# Nanobody mutations against barrier-to-autointegration factor

The target is barrier-to-autointegration factor from Aquatica leii.

Target sequence: MQARRNISDEPMEDKPTNALPGIGDILSKRMKEQGFEKASQIYGQFLVLNRDYVRFENWMRENFEADRNNATKCYDALDLYFRNFGQK

Starting nanobody, numbered sequentially: QVQLVESGGGLAKPGGSLRLSCVATGTVSSLDAMGWYRQAPGKDRELVAEINSDGKKHYADSVKGRFTISRDDAKNAVYLQMSDLKSEDTAVYYCNIFNPGEDDDDDDYDEYWGQGTRVTVSS

A model of the two together, with the target as the first chain:
């Protein structure tokens, strides 16, 4: 199940960042270079940013050169994950 | 080929208003998020407001209650109504439109930028 893109239905703790929708291999590499190797770390930052779309998009762009499409797909998946698991 | 043309920038006094317009030329599909970014001198470009294809809107904290984004898909246009302008709103404002990437290519995405319209707020 490591490669499955529907991460909102299962715990993510050990999955790599490119298991998140919107994060491909190039973006995952940039994230690793900045110390973000696991999807759970991206989710943690999403929570730190108070699940705010604009804050998340700006963080993704500033840190990883993500485009708006990357950020939107990733945000929507994390938001659904939050609703399904209620993690903080 | 998509080109974005912004207009409506200029000089304003604090508390004033401006309305930015952005018109896309070229083939427009059933996409996508449209937005306004801004870049003040010496700062990174930041997303100020976005409106997605279903009409949901999101704003930066610094502009909530003062700025309103809207879109007119028939004209391929996006607008930013700016009210209660402050000196910290001084920046070049850029229109942005996204087309989503295809599911087979993690790096297959399109993003279009205008050339920018300058907004200066000073007393």
């Amino acid at each position: 199940m490591q490669a499955r893109r529907n991460i909102s239905d299962e715990p993510m703790e050990d999955k790599p960042t490119n298991a998140l929708p919107g994060i491909g291999d190039i973006l995952s590499k940039r994230m690793k270079e900045q110390g973000f190797e696991k999807a759970s770390q991206i989710y943690g930052q999403f929570l730190v940013l108070n699940r705010d779309y604009v804050r998340f998009e700006n963080w993704m762009r500033e840190n990883f050169e993500a485009d708006r499409n990357n950020a939107t797909k990733c945000y929507d998946a994390l938001d659904l994950y939050f609703r399904n698991f209620g993690q903080k | 080929q998509v080109q974005l043309v912004e207009s409506g920038g200029g000089l304003a006094k604090p508390g004033g208003s401006l309305r930015l317009s952005c018109v896309a030329t070229g083939t427009v599909s059933s996409l996508d998020a449209m937005g306004w970014y801004r870049q003040a001198p010496g700062k990174d470009r930041e997303l100020v407001a976005e409106i997605n294809s279903d009409g949901k809107k999101h704003y930066a904290d610094s502009v909530k209650g003062r700025f309103t984004i809207s879109r007119d898909d028939a004209k391929n246009a996006v607008y930013l109504q700016m009210s209660d302008l402050k000196s910290e709103d001084t920046a070049v404002y850029y229109c942005n439109i996204f087309n989503p990437g295809e599911d087979d290519d993690d790096d297959d995405y399109d993003e279009y930028w205008g050339q920018g319209t300058r907004v200066t707020v000073s007393s």

All structures and outcomes here are computed rather than measured, so every effect on binding is a prediction.

## Leucine in place of Val28

The binder's Val28, in CDR1, has no lasting contact with the target. What does the longer leucine do here?

Prediction: The variant performs about like the starting design, which remains the template. Leu28 also makes no lasting contact, probably because it lies too far from the target.

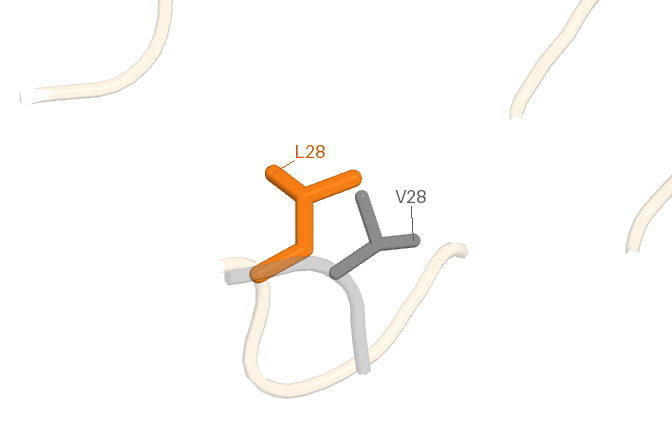
Leucine in place of Val28, with the old side chain gray and the new orange; target residues, blue in other close-ups, are out of range. In every panel, a dashed line is a polar contact in that particular model; the text follows the consensus of the predictions, so the two can differ.

## Tyrosine in place of Gly35

Gly35 in CDR1 only grazes the target's Arg68. What happens with tyrosine in its place?

Prediction: The variant underperforms badly in silico and is dropped. No reliable pose emerges, so crowding by the ring is only a possible explanation.

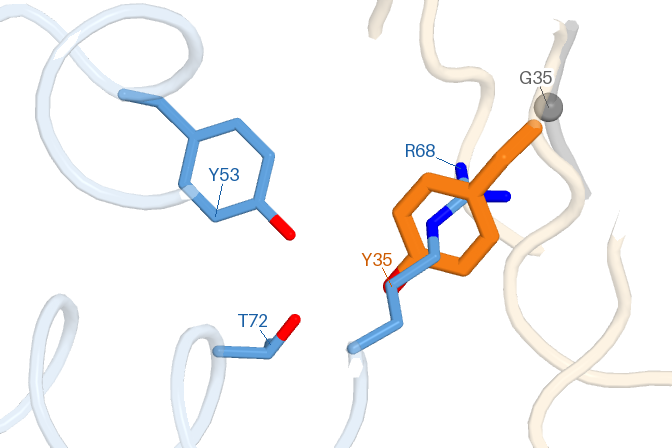
Tyrosine in place of Gly35, overlaid on the template's pose beside target Tyr53, Arg68 and Thr72.

## Serine in place of Asp107

Asp107 in CDR3 holds no steady contact with the target. How does uncharged serine compare?

Prediction: Expected affinity hardly moves, and the template stays. Ser107 is similarly unengaged. Binder Asp106 gains a salt bridge to target Lys73, while binder Glu50 stops packing against target Arg68.

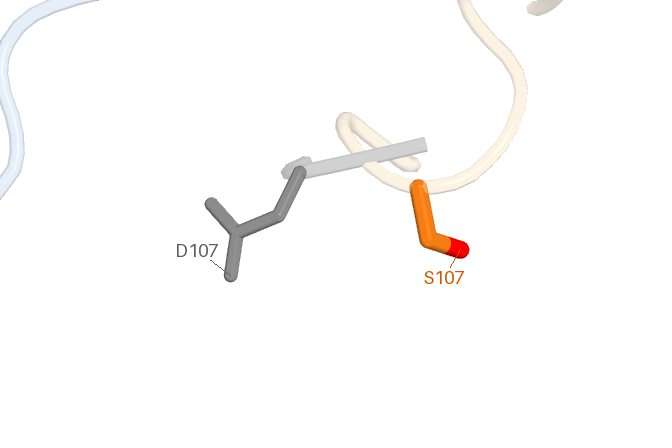
Serine in place of Asp107, with the template overlaid on the variant's pose and no target residue nearby.

## Isoleucine in place of Gly101, tyrosine in place of Asp106

In CDR3, Gly101 hydrogen-bonds through its backbone to target Lys73, while Asp106 has no steady partner. What follows from isoleucine at 101 and tyrosine at 106?

Prediction: The pair is expected to reduce affinity and is not kept. The variant has no dependable pose. The loop may need glycine's flexibility, but neither mutation can be singled out.

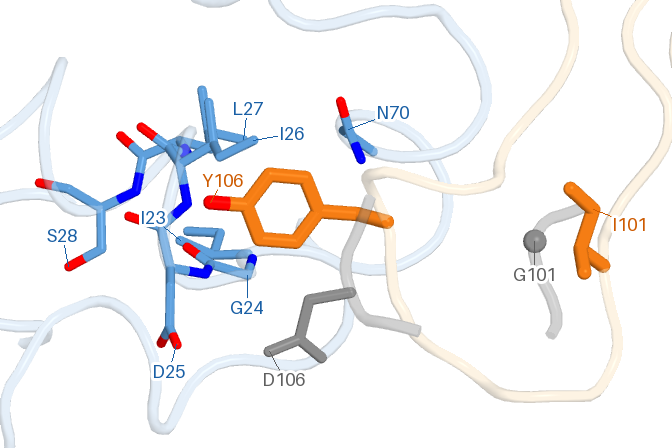
Isoleucine in place of Gly101 and tyrosine in place of Asp106, overlaid on the template's pose near target Ile23 to Ser28 and Asn70.

## Tyrosine in place of Phe98, asparagine in place of Asp106

Phe98 in CDR3 rests against target Arg68 and Asn69, and binder Asp106 is unengaged. What comes of tyrosine at 98 with asparagine at 106?

Prediction: This variant outperforms in silico and becomes the template. Tyr98 keeps the ring's contacts, reaches target Thr72 and hydrogen-bonds to target Asn69. Asn106 lies against target Gly22 and makes a backbone hydrogen bond to Asn69. The backbones of binder Asp105 and Asp108 also bond to target Lys73. The added polar contacts may anchor the loop, though either mutation could be responsible.

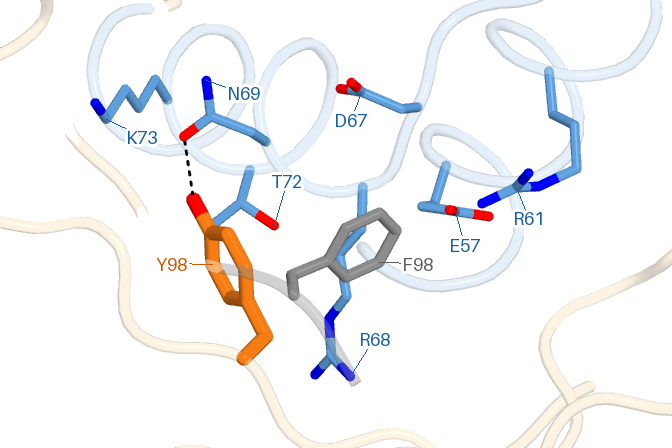
Tyrosine in place of Phe98, with target residues including Arg68, Asn69 and Thr72.

## Glycine in place of Pro100

The backbone of Pro100 in CDR3 hydrogen-bonds to target Lys73. How does glycine fare there?

Prediction: A large loss of affinity is expected, so proline stays. The variant cannot be placed on the target with confidence. Proline's ring may hold the loop in a shape suited to Lys73.

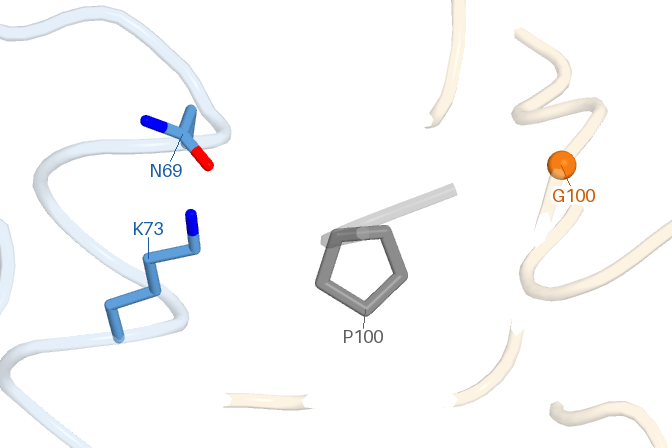
Glycine in place of Pro100, overlaid on the template's pose beside target Asn69 and Lys73.

## Threonine in place of Tyr98

Tyr98 covers target Arg68, Asn69 and Thr72 and hydrogen-bonds to Asn69. What about threonine, a smaller side chain with a hydroxyl?

Prediction: Threonine underperforms in silico and is set aside. It touches only Asn69, the pose shifts, and binder Pro100 and Asp105 lose their backbone bonds to target Lys73. It is probably too short to span this patch.

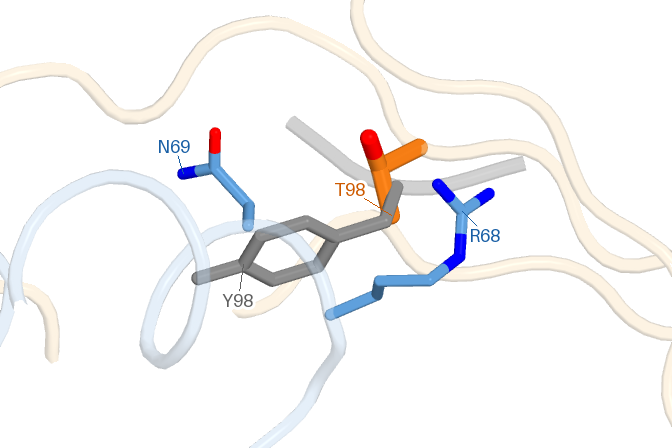
Threonine in place of Tyr98 near target Arg68 and Asn69, with the template overlaid on the variant's pose.

## Arginine in place of Asn52

Asn52 in CDR2 has no regular partner on the target. What does a long, positive arginine change?

Prediction: The mutation is expected to enhance affinity and joins the template. Arg52 forms a salt bridge with target Asp76, likely because it has the reach and charge that asparagine lacks. Binder Tyr37 also gains a hydrogen bond to target Arg61, and binder His58 settles against target Tyr53.

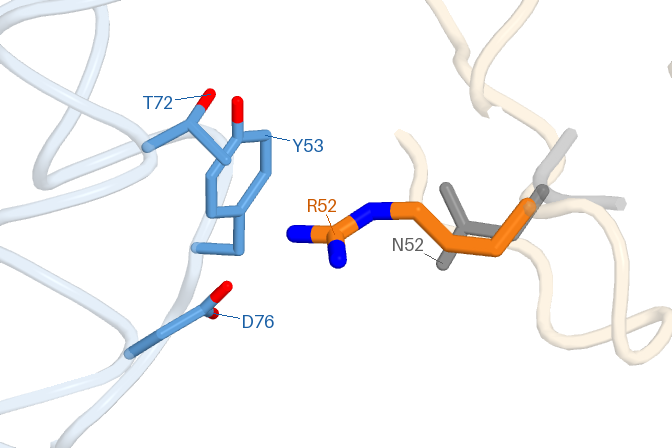
Arginine in place of Asn52, with target Tyr53, Thr72 and Asp76.

## Valine in place of Glu50, isoleucine in place of Arg52

In CDR2, Glu50 touches target Tyr53 and pairs with target Arg68, while Arg52 pairs with target Asp76. What if they become valine and isoleucine?

Prediction: The variant underperforms by a wide margin in silico, and the template stands. Val50 contacts Tyr53 and Arg68, and Ile52 meets target Thr72, but both salt bridges vanish. Nonpolar packing seems a poor substitute for charge pairing here, although each mutation's share is unknown.

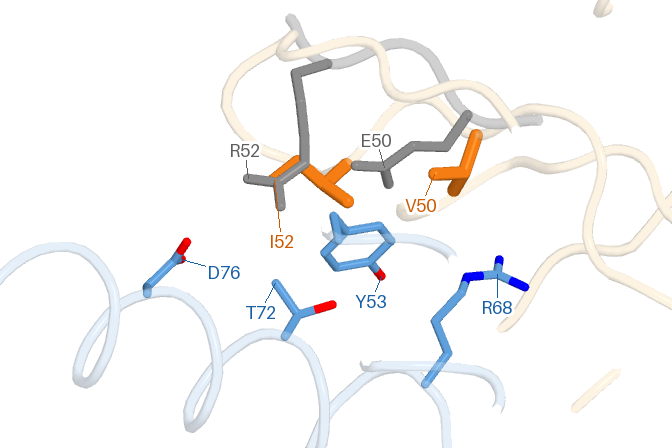
Valine in place of Glu50 and isoleucine in place of Arg52, with target Tyr53, Arg68, Thr72 and Asp76.

## Glutamate in place of Asp105

Asp105 in CDR3 bonds to target Lys73 through its backbone. Does lengthening it to glutamate matter?

Prediction: The two are about level in silico, so aspartate stays. Glu105 has no persistent contact, suggesting that this backbone bond contributes little.

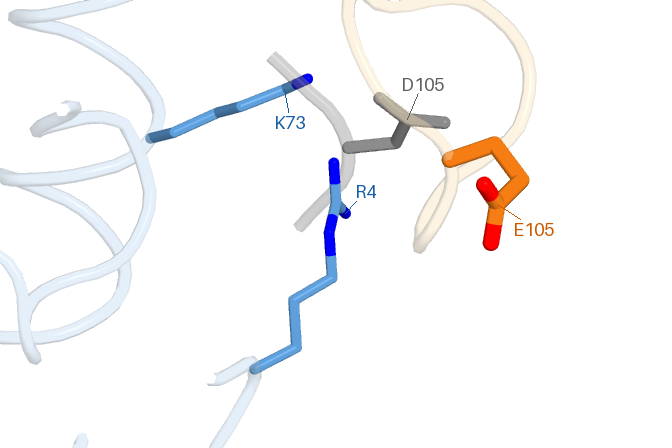
Glutamate in place of Asp105, with target Arg4 and Lys73.

## Aspartate in place of Ala33, threonine in place of Tyr109

Ala33 in CDR1 brushes target Arg68. Tyr109 in CDR3 hydrogen-bonds to target Asp67 and leans on target Asn69. What do aspartate at 33 and threonine at 109 do together?

Prediction: Little change in affinity is expected, and neither is kept. In a shifted pose, Asp33 forms a salt bridge with Arg68 and a hydrogen bond with target Thr72. Thr109 disengages, and binder Tyr98 loses its bond to Asn69. Gains and losses may cancel.

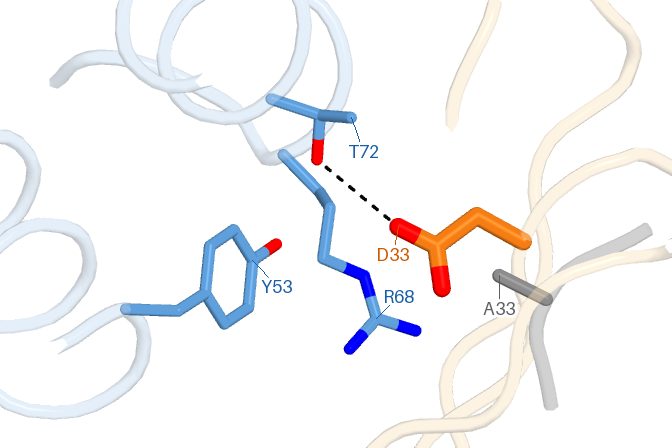
Aspartate in place of Ala33, with target Tyr53, Arg68 and Thr72.

## Glutamate in place of Asn96

Asn96 in CDR3 hydrogen-bonds to target Arg68. How does negatively charged glutamate compare?

Prediction: Glutamate outperforms in silico and is carried into the template. Glu96 packs against Arg68 and forms a salt bridge with it, and binder Glu50 regains its packing there. A second acidic partner probably suits this arginine better than a neutral amide does.

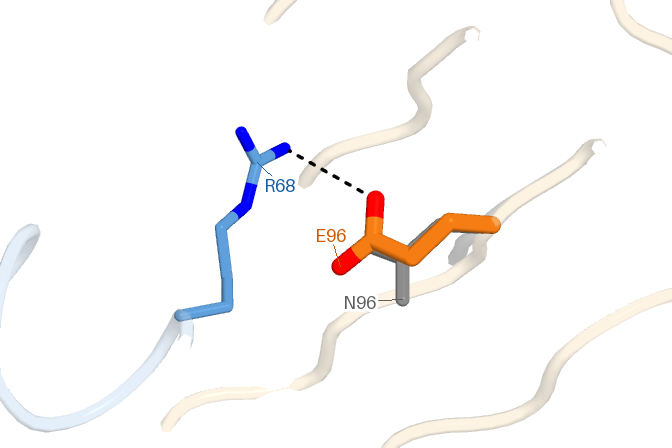
Glutamate in place of Asn96, with target Arg68.

## Phenylalanine in place of Tyr98, glutamate in place of Asn106

Binder Tyr98 and Asn106 both hydrogen-bond to target Asn69, and Asn106 also touches target Gly22 and bonds to its backbone. What results from phenylalanine at 98 and glutamate at 106?

Prediction: Together they are expected to reduce affinity, and the template is retained. Phe98 preserves the ring packing but lacks the hydroxyl for bonding to Asn69. Glu106 trades Gly22 for the backbone of target Gly24 and has a backbone bond to Asn69. The missing hydroxyl is a plausible cause, though this pair does not isolate it.

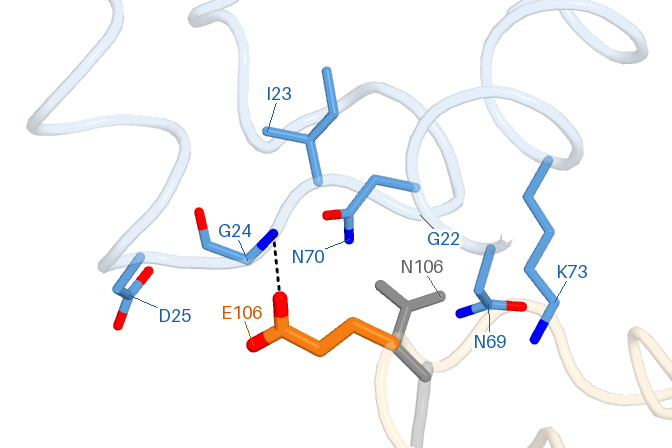
Glutamate in place of Asn106, with target residues including Gly22, Gly24 and Asn69.

## Aspartate in place of Asn106

Asn106 engages target Gly22 and Asn69. What happens when it alone returns to aspartate?

Prediction: Modelled affinity is about the same, and Asn106 remains. Asp106 lies against target Gly22 and Gly24, with a backbone bond to Asn69. This tolerance suggests that binder Tyr98 supplies most of the gain from its earlier pairing with Asn106.

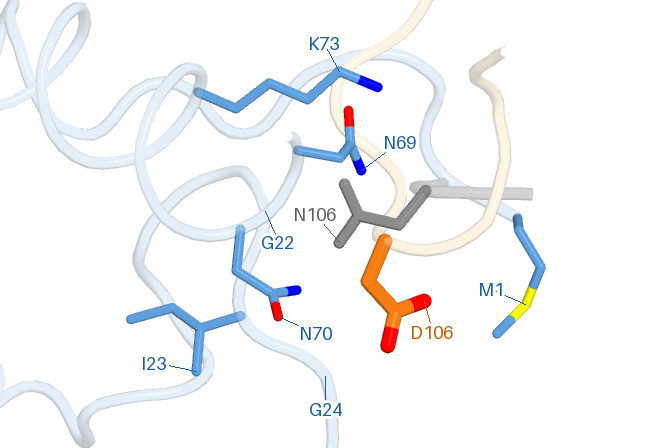
Aspartate in place of Asn106, with target residues including Gly22, Gly24 and Asn69.

## Tryptophan in place of Tyr98

Tyr98 spans target Arg68, Asn69 and Thr72, with a hydrogen bond to Asn69. How does tryptophan's larger ring fare?

Prediction: Tryptophan is expected to reduce affinity sharply and is rejected. It touches the same residues without the hydrogen bond. Packing is also lost between binder Tyr37 and target Glu57, and between binder Asn106 and target Gly22, so its bulk may disturb the wider fit.

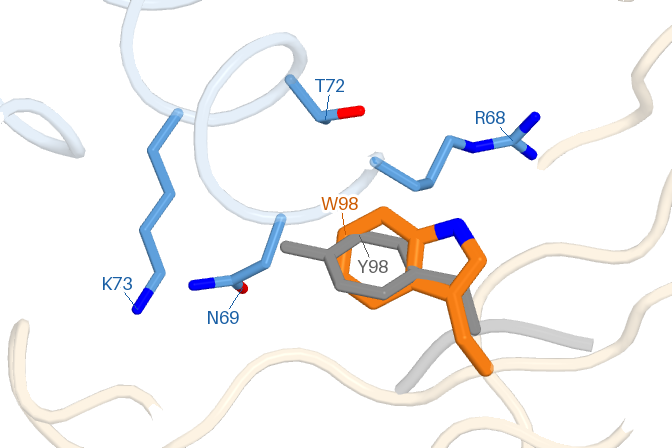
Tryptophan in place of Tyr98, with target Arg68, Asn69, Thr72 and Lys73.

## Alanine in place of Tyr59, asparagine in place of Pro100

Tyr59 in CDR2 skims target Asp52 and Val54, and the binder's Pro100 backbone bonds to target Lys73. What is the effect of alanine at 59 with asparagine at 100?

Prediction: The variant underperforms in silico and is not adopted. Ala59 only skims Val54. Asn100 rests against Lys73 without the backbone bond, and binder Asn106 loses its packing on target Gly22. A looser loop would fit the glycine result at 100, but removing Tyr59 may also matter.

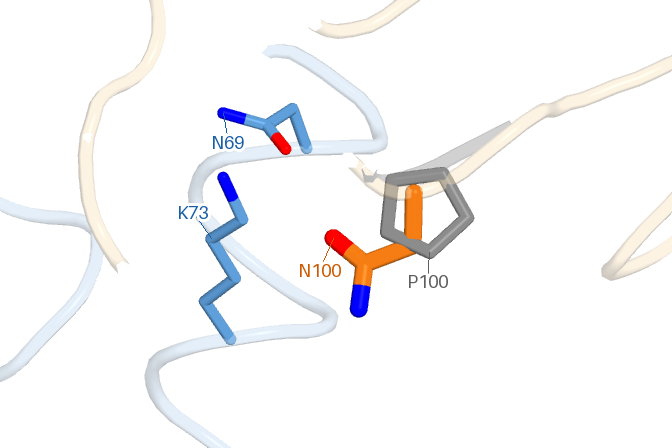
Asparagine in place of Pro100, with target Asn69 and Lys73.

## Glutamine in place of Asp104

Asp104 in CDR3 makes glancing contact with target Ala3. What does neutral glutamine do?

Prediction: It roughly ties in silico, leaving the template unchanged. Gln104 only brushes target Pro21, Gly22 and Lys73, so this side chain appears peripheral.

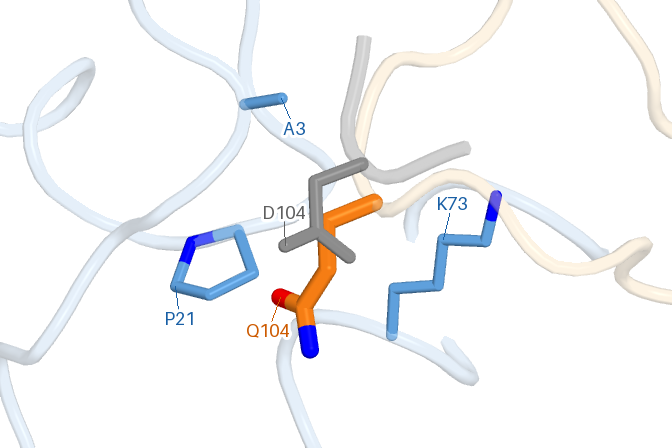
Glutamine in place of Asp104, with target Ala3, Pro21 and Lys73.

## What does this target want from a binder?

The best design carries arginine in place of Asn52, glutamate in place of Asn96, tyrosine in place of Phe98 and asparagine in place of Asp106. It far outperforms the starting nanobody in silico, and its interface is modelled with confidence.

Final sequence: QVQLVESGGGLAKPGGSLRLSCVATGTVSSLDAMGWYRQAPGKDRELVAEIRSDGKKHYADSVKGRFTISRDDAKNAVYLQMSDLKSEDTAVYYCEIYNPGEDDDNDDYDEYWGQGTRVTVSS

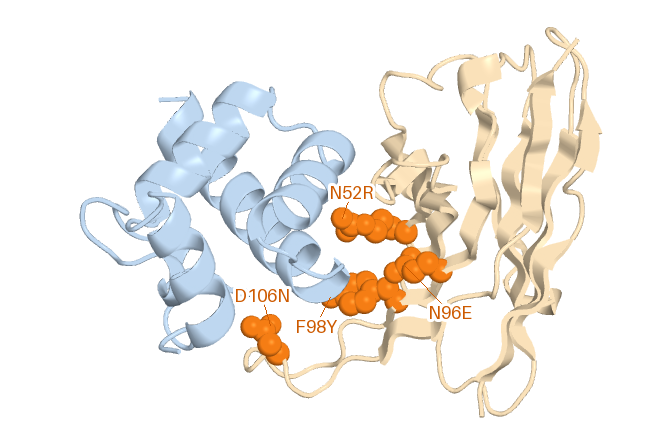
The final complex, with the target pale blue, the binder pale orange and the mutated side chains as orange spheres.

The predictions favor matched charges: acidic side chains at binder positions 50 and 96 for target Arg68, and arginine at 52 for target Asp76. At binder position 98 they favor tyrosine, which combines ring packing with a hydrogen bond to target Asn69, and at 100 a proline whose backbone meets target Lys73.

The binder's framework also contributes contacts, though no variant tests them. Its Tyr37 bonds to target Glu57 and Arg61, its Leu47 packs against target Tyr53, Val54 and Glu57, and its Asp61 and Lys64 pair with target Arg55 and Asp52, respectively.

Binder positions 28 and 104 to 107 tolerate the single mutations tried. The predictions disfavor tyrosine at 35, threonine or tryptophan at 98, glycine at 100, the pairing of isoleucine at 101 with tyrosine at 106, and trading both charges at 50 and 52 for nonpolar side chains.